# Nanobody edits against a GreA/GreB N-terminal domain-containing protein

## Sequences and site

Target, a transcription elongation factor GreA/GreB N-terminal domain-containing protein (possibly one domain of it): MTTILTVEGVKKIKEELEYVISSKLLEVEQRLELIRKHGGDIKDATEERDFYKGRIPYLENMLATAKIVGRE

Starting nanobody (VHH): QVQLVESGGGLVQTGDSLRLSCAASGRTSNIYVLGWFRQAPGKERELVAAIRRDTGSAYYADFAKGRFTISRDNAKNMLYLRMSSLKPEDTAVYYCAALERTYIGGDPQYKLYWGQGTQVTVSS

Here is the predicted structure of the unmutated complex.
């Protein structure tokens, strides 16, 4: 499915993608590692990680199928 | 399967700069993200900065913005953190991290690798 975006829309999706990958996914994987090693309730962290795992391909697909509108 | 070795830590004074390096070896082809975390005594390990291996796009924690620069050299399998305007609050063990991504039936699998850490101490 083609995603219709402006130049600013593309920029915002790229910014969200980097935030999710480099801040949220990396941090939640670190947190899951600690819980597995030392114990604790893993449910919330697992759900959070699963959300990011789904979010990343969604955003990547939006960028890959984007049709940029506005000028060109 | 990924080994990470940090270097470049040390004792410096407030206002100094310091460059940390991390050498990655082993099966590095599936590294997705490289990053730096830090851990001060009695505190939880926290993200400092991360960089996408393929694009070079970087993310910084708020305390690092404007003072720290993350970079990588894919040909040499090196990750760097240039820290400037250092403060006593930056005193910590700094860890290199690599997030590996592989696929099982189209489903991404992640594994996190760590170095042993390098001490950075900033005196007033």
């Amino acid at each position: 499915m083609t995603t219709i975006l402006t130049v600013e829309g593309v920029k915002k999706i790229k910014e969200e993608l980097e935030y999710v990958i480099s801040s949220k996914l990396l941090e939640v994987e670190q947190r899951l590692e600690l819980i597995r090693k030392h114990g604790g309730d893993i449910k919330d962290a697992t759900e959070e990680r699963d959300f990011y795992k789904g979010r990343i391909p969604y955003l990547e697909n939006m960028l890959a199928t984007a049709k940029i509108v506005g000028r060109e | 399967q990924v080994q990470l070795v940090e270097s470049g830590g040390g004792l410096v004074q407030t206002g100094d700069s310091l460059r940390l390096s991390c050498a990655a070896s082993g099966r590095t082809s599936n590294i997705y993200v490289l990053g730096w975390f830090r851990q001060a005594p009695g505190k939880e390990r926290e993200l400092v900065a991360a960089i996408r291996r393929d694009t070079g796009s970087a993310y910084y924690a708020d305390f690092a913005k404007g003072r720290f620069t993350i970079s990588r050299d894919n040909a040499k399998n090196m990750l760097y953190l240039r820290m400037s305007s250092l403060k006593p609050e930056d005193t910590a063990v700094y860890y290199c991290a690599a997030l590996e991504r592989t696929y099982i039936g189209g489903d991404p699998q992640y594994k996190l690798y760590w170095g042993q850490g390098t001490q950075v101490t900033v005196s007033s």

The site is helical. Target Tyr19, Ile21, Leu25, Leu26 and Ile56 offer nonpolar surface, flanked by acidic Glu18, Glu27, Glu29 and Glu33, polar Ser22, Ser23 and Gln30, and basic Lys53. The nanobody meets it with all three CDR loops and with framework residues Phe37, Leu47 and Trp114. Numbering is sequential along each chain and follows no antibody scheme.

All structures and binding outcomes here are computed, not measured. Each variant is built on and compared with the incumbent, the best design so far, and edits always refer to the nanobody.

## Variant 1: Leu112 to Phe

The predicted effect of Leu112 to Phe on binding is favorable. Leu112, in CDR3, rests against target Gln30, whereas the phenyl ring also reaches Leu26, Glu29 and Glu33. Covering more of the helix plausibly outweighs the loss of the hydrogen bond from nanobody Trp114 to target Glu33. This variant becomes the incumbent.

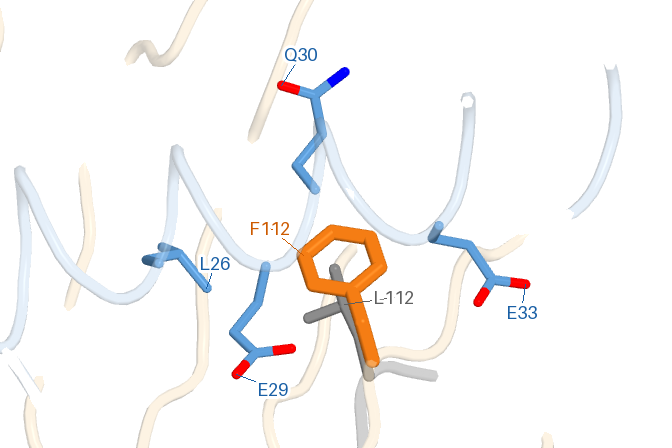
Leu112 to Phe beside target Leu26, Glu29, Gln30 and Glu33, with the old side chain gray, the new one orange and target residues blue. Throughout, dashed lines are the polar contacts of just the one model drawn; the discussion ignores those that don't recur across predictions.

## Variant 2: Arg52 to Tyr

Swapped into the incumbent, Arg52 to Tyr severely impairs predicted binding. This CDR2 arginine forms a salt bridge with target Glu18 and lies against Ile21. With tyrosine, the complex cannot be modelled reliably. A rigid, neutral ring is probably a poor substitute for a flexible, positive side chain here, and the edit is discarded.

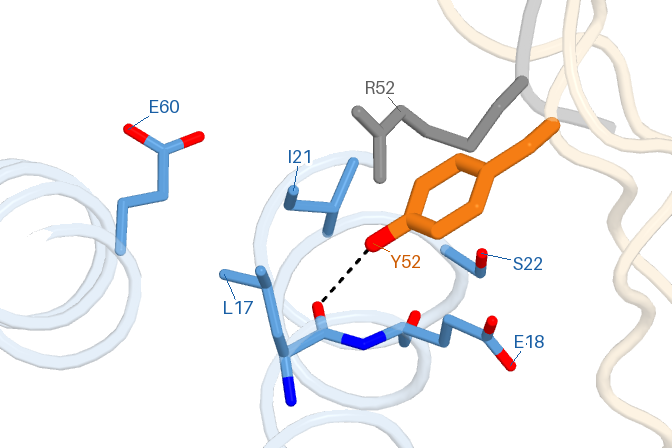
Arg52 to Tyr near target Glu18, Ile21 and Ser22.

## Variant 3: Tyr32 to Phe

Tyr32 to Phe renders the nanobody less potent at binding in the prediction. Either ring at this CDR1 position touches target Ile21. Elsewhere, nanobody Arg101 gains a salt bridge with target Glu60, while nanobody Pro108 stops packing against target Lys53. These mixed changes do not clearly explain the cost of removing the hydroxyl. Tyr32 stays.

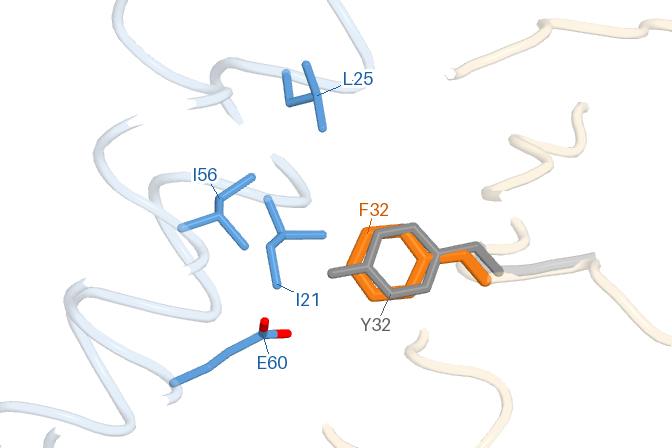
Tyr32 to Phe with target Ile21, Leu25, Ile56 and Glu60.

## Variant 4: Tyr110 to Met

In terms of predicted binding, Tyr110 to Met is a step backward from the incumbent. The CDR3 tyrosine spans target Leu25, Glu29 and Lys53. Methionine keeps the first two but misses the lysine, which also loses its salt bridge with nanobody Asp107. The broad ring may hold Lys53 in position for that pairing, and it is retained.

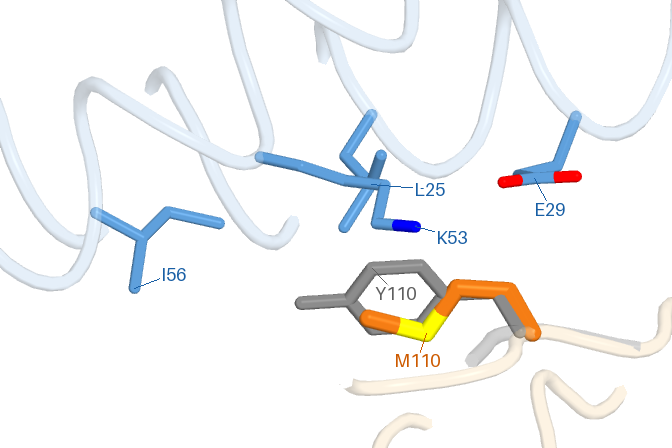
Tyr110 to Met among target Leu25, Glu29, Lys53 and Ile56.

## Variant 5: Tyr110 to Asp

The computed effect of Tyr110 to Asp on binding is strongly unfavorable, and no dependable binding mode emerges. Although aspartate could in principle pair with target Lys53, it gives up the ring that covers Leu25 and brings negative charge near Glu29. Together with the methionine result, this suggests that the position needs a broad, uncharged side chain. The incumbent is unchanged.

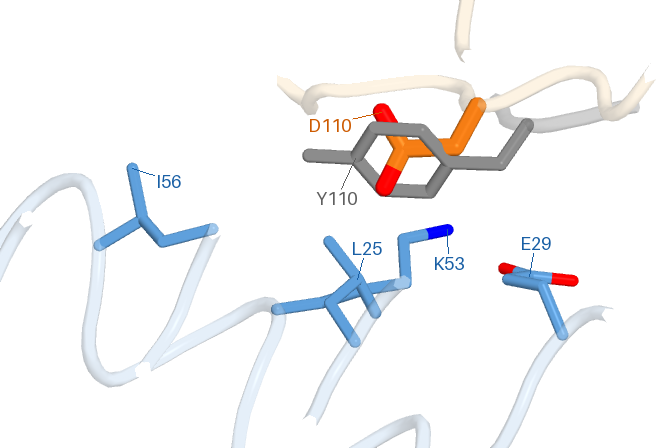
Aspartate in place of Tyr110, shown with target Leu25, Glu29 and Lys53.

## Variant 6: Ala50 to Gly

Introduced into the incumbent, Ala50 to Gly boosts modelled binding. The alanine methyl in CDR2 presses on target Ser22, while glycine only grazes Ser22 and Leu26. Contacts alone do not explain the gain, though removing the methyl may relieve crowding or let the backbone settle. The new incumbent carries Gly50 and Phe112.

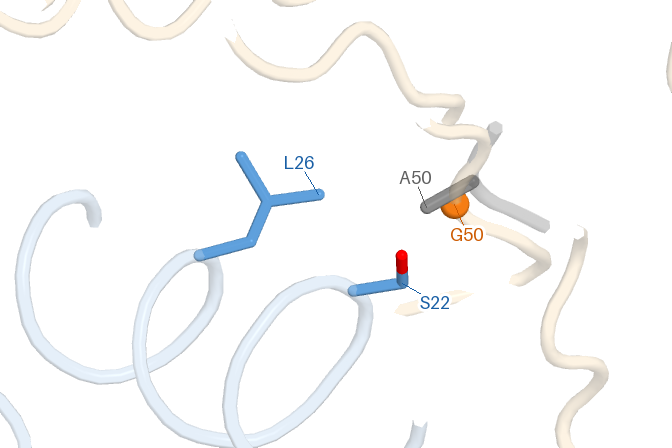
Ala50 to Gly opposite target Ser22 and Leu26.

## Variant 7: Gly50 to Ala, Asp54 to Ser, Phe112 to Leu

Gly50 to Ala, Asp54 to Ser and Phe112 to Leu together make the nanobody a much weaker predicted binder. Ala50 again meets target Ser22, and Leu112 keeps Glu29 and Gln30 but relinquishes Leu26 and Glu33. Position 54 in CDR2 has no lasting target contact as either residue. Some framework packing is lost, although nanobody Trp114 regains its hydrogen bond and Arg101 pairs with target Glu60.

Undoing both earlier gains is a plausible cause, but an indirect effect of Ser54 cannot be excluded. None of these edits is kept.

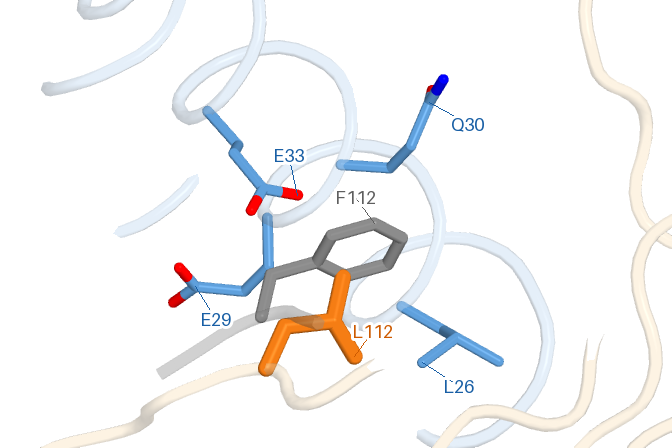
Phe112 to Leu with target Leu26, Glu29, Gln30 and Glu33.

## Variant 8: Arg52 to Met

For predicted binding, Arg52 to Met is a large step backward. In this incumbent, the arginine leans on target Ile21 without a steady salt bridge, and methionine touches both Ile21 and Glu18. Lost packing therefore does not account for the drop. Positive charge near Glu18 may help even without a persistent ion pair. Arg52 remains.

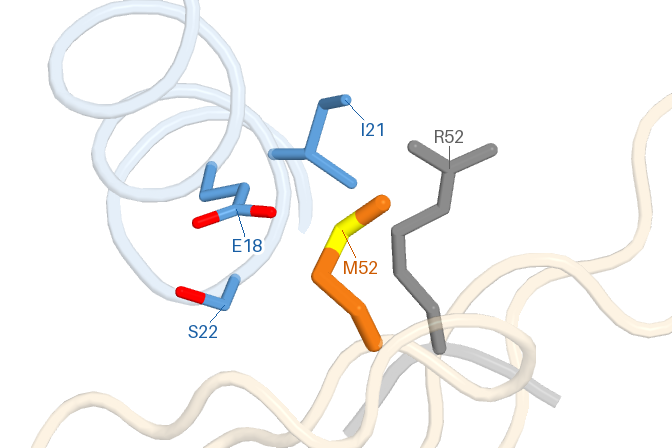
Arg52 to Met beside target Glu18, Ile21 and Ser22.

## Variant 9: Tyr32 to Arg, Leu34 to Asp, Phe112 to Arg

The combination of Tyr32 to Arg, Leu34 to Asp and Phe112 to Arg has a strongly unfavorable predicted effect on binding. In the incumbent, Tyr32 covers target Ile21, Leu34 in CDR1 brushes Leu26, and Phe112 spans Leu26 to Glu33. The variant has no trustworthy placement on the target. Charges on these largely nonpolar surfaces are probably costly to bury, but the edits cannot be judged separately. All are dropped.

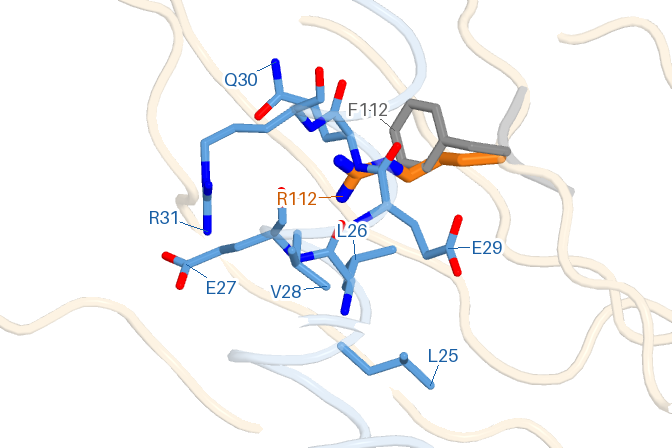
Phe112 to Arg near target Leu26, Glu29 and Gln30, with the variant laid onto the earlier design's pose.

## Variant 10: Leu34 to Ala, Arg52 to Gly, Pro108 to Thr

Applied to the incumbent, Leu34 to Ala, Arg52 to Gly and Pro108 to Thr greatly impair computed binding. Position 34 still only skims target Leu26. Gly52 trades packing on Ile21 for a backbone hydrogen bond to Ser22. In CDR3, Thr108 keeps the backbone hydrogen bond to target Lys53 but lacks proline's packing against it.

Nanobody Tyr110 also leaves target Glu29, and new CDR1 contacts with target Ile21, Ile56 and Glu60 evidently do not compensate. Losing the arginine is a likely contributor, though it is not isolated here. The incumbent stands.

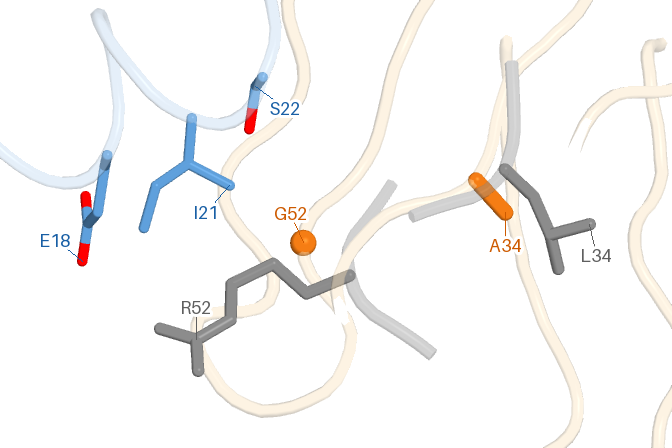
Arg52 to Gly and Leu34 to Ala, with target Glu18, Ile21 and Ser22.

## Variant 11: Val33 to Leu, Leu34 to Ile, Ser57 to Asn

Val33 to Leu, Leu34 to Ile and Ser57 to Asn leave the nanobody far less potent in predicted binding. Beforehand, Val33 in CDR1 sits against target Leu26, Leu34 lightly touches it, and Ser57 in CDR2 contacts Glu18. Afterward, the docking geometry is too uncertain to interpret. The edits are chemically mild, so altered size and branching in CDR1 may spoil a close fit, but no single edit can be blamed. The variant is set aside.

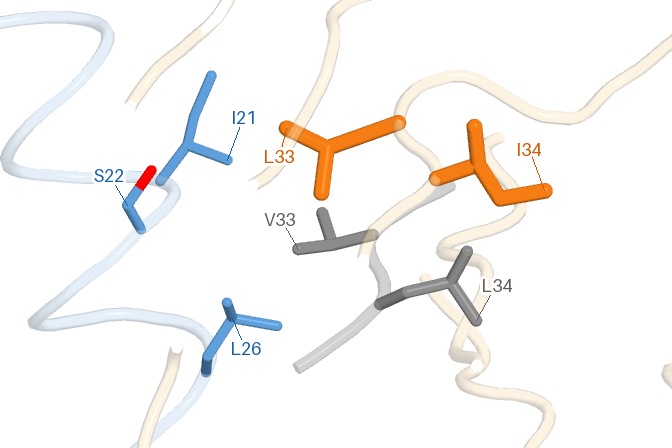
Val33 to Leu and Leu34 to Ile near target Ile21, Ser22 and Leu26.

## Variant 12: Val33 to Ser, Arg52 to Trp, Ala58 to Asn

Taken together, Val33 to Ser, Arg52 to Trp and Ala58 to Asn are a major setback for modelled binding, again without a reliable complex. Serine removes a nonpolar partner of target Leu26, and tryptophan puts a bulky neutral ring where arginine meets Ile21. Ala58 in CDR2 has no steady target contact to lose. The result is consistent with Arg52 to Tyr, although the other edits may contribute. Nothing is carried forward.

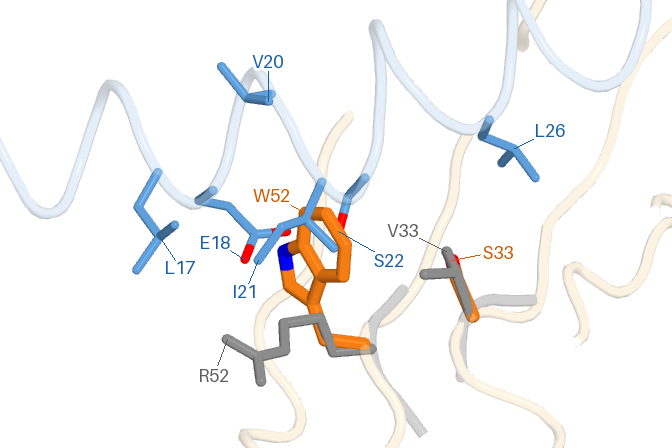
Arg52 to Trp and Val33 to Ser near target Glu18, Ile21, Ser22 and Leu26, with the variant superposed on the earlier design's pose.

## Variant 13: Arg53 to Trp, Tyr59 to Asn, Phe112 to Leu

The joint predicted effect of Arg53 to Trp, Tyr59 to Asn and Phe112 to Leu on binding is favorable. Nanobody position 53 in CDR2 stays clear of the target as either residue. In the same loop, Tyr59 lies across target Tyr19, Ser22 and Ser23, whereas the smaller Asn59 keeps Tyr19 and hydrogen bonds to the backbone of Glu18. Leu112 covers less than phenylalanine, but nanobody Trp114 recovers its hydrogen bond to target Glu33.

In CDR1, Tyr32 now reaches target Leu25 and Val33 reaches Ile21, while some framework packing is lost. The nanobody may be seated slightly differently, and credit belongs to the set. The new incumbent carries Gly50, Trp53 and Asn59, with Leu112 restored.

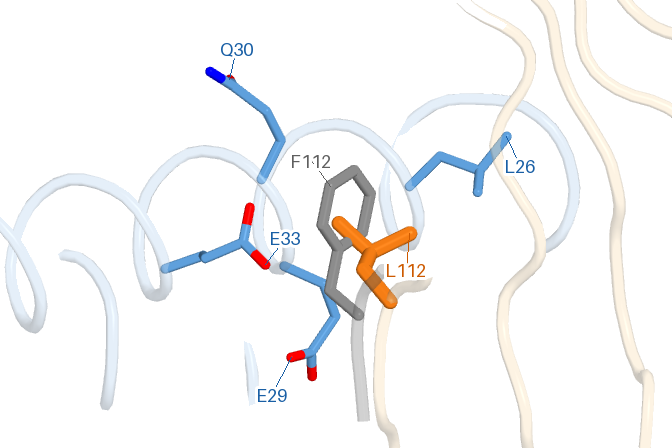
The Phe112 to Leu edit facing target Leu26, Glu29, Gln30 and Glu33.

## Variant 14: Ser57 to Asn

Swapped into the incumbent, Ser57 to Asn does not appreciably alter predicted binding. Both small polar side chains touch and hydrogen bond to target Glu18, which probably makes them interchangeable here. Nanobody Asn59 gains contact with target Ser22 and Ser23, while nanobody Val33 loses target Ile21. This points toward the CDR1 edits as the trouble in variant 11, although the background differs. Ser57 is kept.

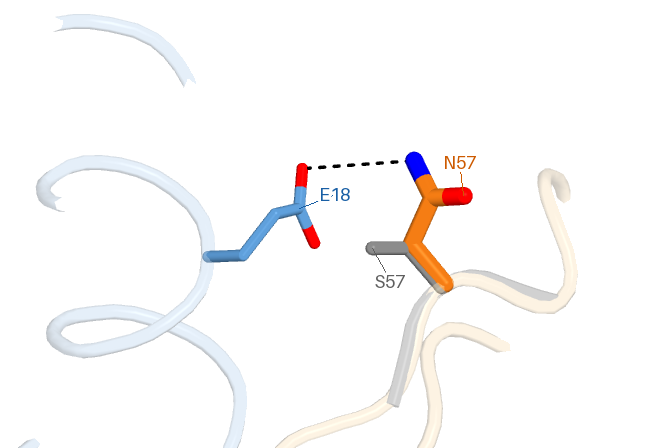
Ser57 to Asn next to target Glu18.

## Variant 15: Arg52 to Met

On this background, Arg52 to Met renders the nanobody less potent in computed binding. Here the arginine does form a salt bridge with target Glu18. Methionine packs against Glu18 and Ile21 but cannot supply the charge. New hydrogen bonds from nanobody Tyr32 to target Glu60 and from nanobody Asn59 to target Ser22 may explain why the loss is smaller than in variant 8. Arg52 is retained.

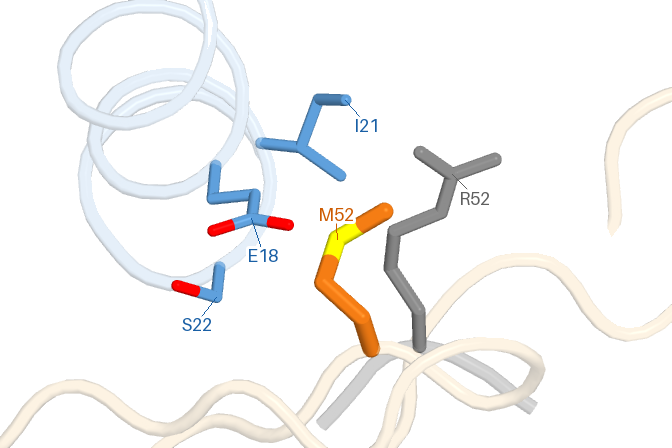
Methionine replacing Arg52, with target Glu18, Ile21 and Ser22.

## Variant 16: Leu112 to Gly

In terms of predicted binding, Leu112 to Gly is neither a clear gain nor a clear loss. Leucine rests on target Glu29 and Gln30, while glycine scarcely reaches Gln30 and Glu33. Nanobody Phe37, Arg45 and Ala97 pick up target Glu27, Leu34 and Gln30, respectively, perhaps offsetting the loss of the Trp114 hydrogen bond and some packing on target Leu25 and Leu26. The incumbent keeps Leu112.

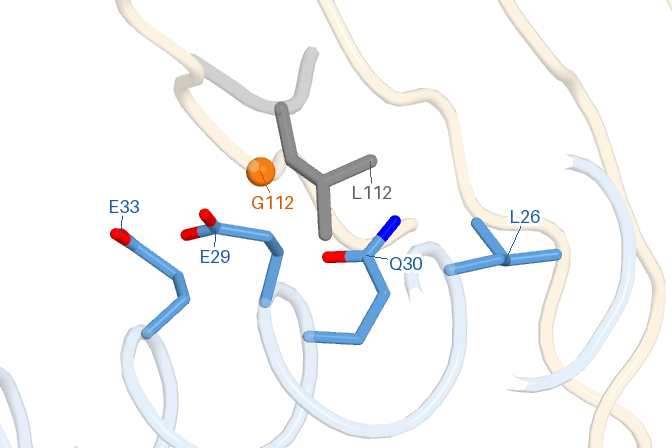
Leu112 to Gly with target Leu26, Glu29, Gln30 and Glu33.

## Final design

Variant 13 is the best overall, with a confidently modelled interface and far better predicted binding than the start. It differs from the start by Ala50 to Gly, Arg53 to Trp and Tyr59 to Asn.

Final sequence: QVQLVESGGGLVQTGDSLRLSCAASGRTSNIYVLGWFRQAPGKERELVAGIRWDTGSANYADFAKGRFTISRDNAKNMLYLRMSSLKPEDTAVYYCAALERTYIGGDPQYKLYWGQGTQVTVSS

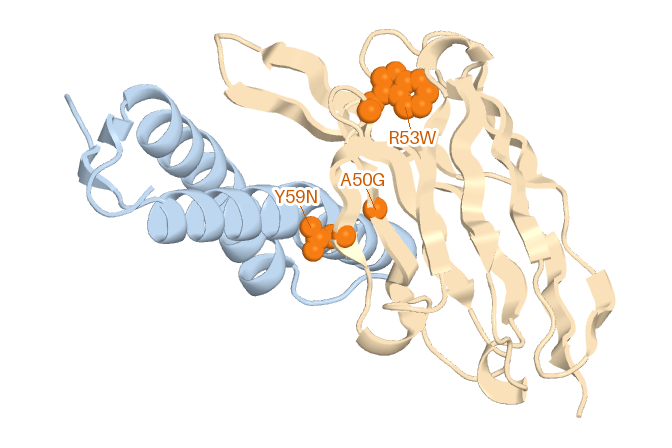
The whole final complex, with the target pale blue, the nanobody pale orange and side chains that differ from the start as orange spheres.

## What the target wants from a binder

The predictions favor nonpolar cover for target Ile21, Leu25 and Leu26, supplied by nanobody Tyr32, Val33, Phe37, Leu47, Leu99 and Tyr110, with complementary polar groups around it. At target Glu18, they favor arginine at nanobody position 52, supported by serine or asparagine at 57. Target Lys53 is held by nanobody Asp107, Pro108 and the ring of Tyr110, while nanobody Trp114 meets target Gln30 and Glu33.

Glycine is preferred to alanine at nanobody position 50, opposite target Ser22. Asn59 and Trp53 are supported only as part of a combination. Position 112 depends on context: phenylalanine helps the starting design, yet glycine does about as well as leucine in the final one.

The predictions argue against replacing Arg52 with a neutral residue, exchanging Tyr110 for methionine or aspartate, and removing the Tyr32 hydroxyl. More tentatively, because the evidence comes from combined edits, they also disfavor reshaping nanobody Val33 and Leu34 or placing charges against the target's nonpolar patch.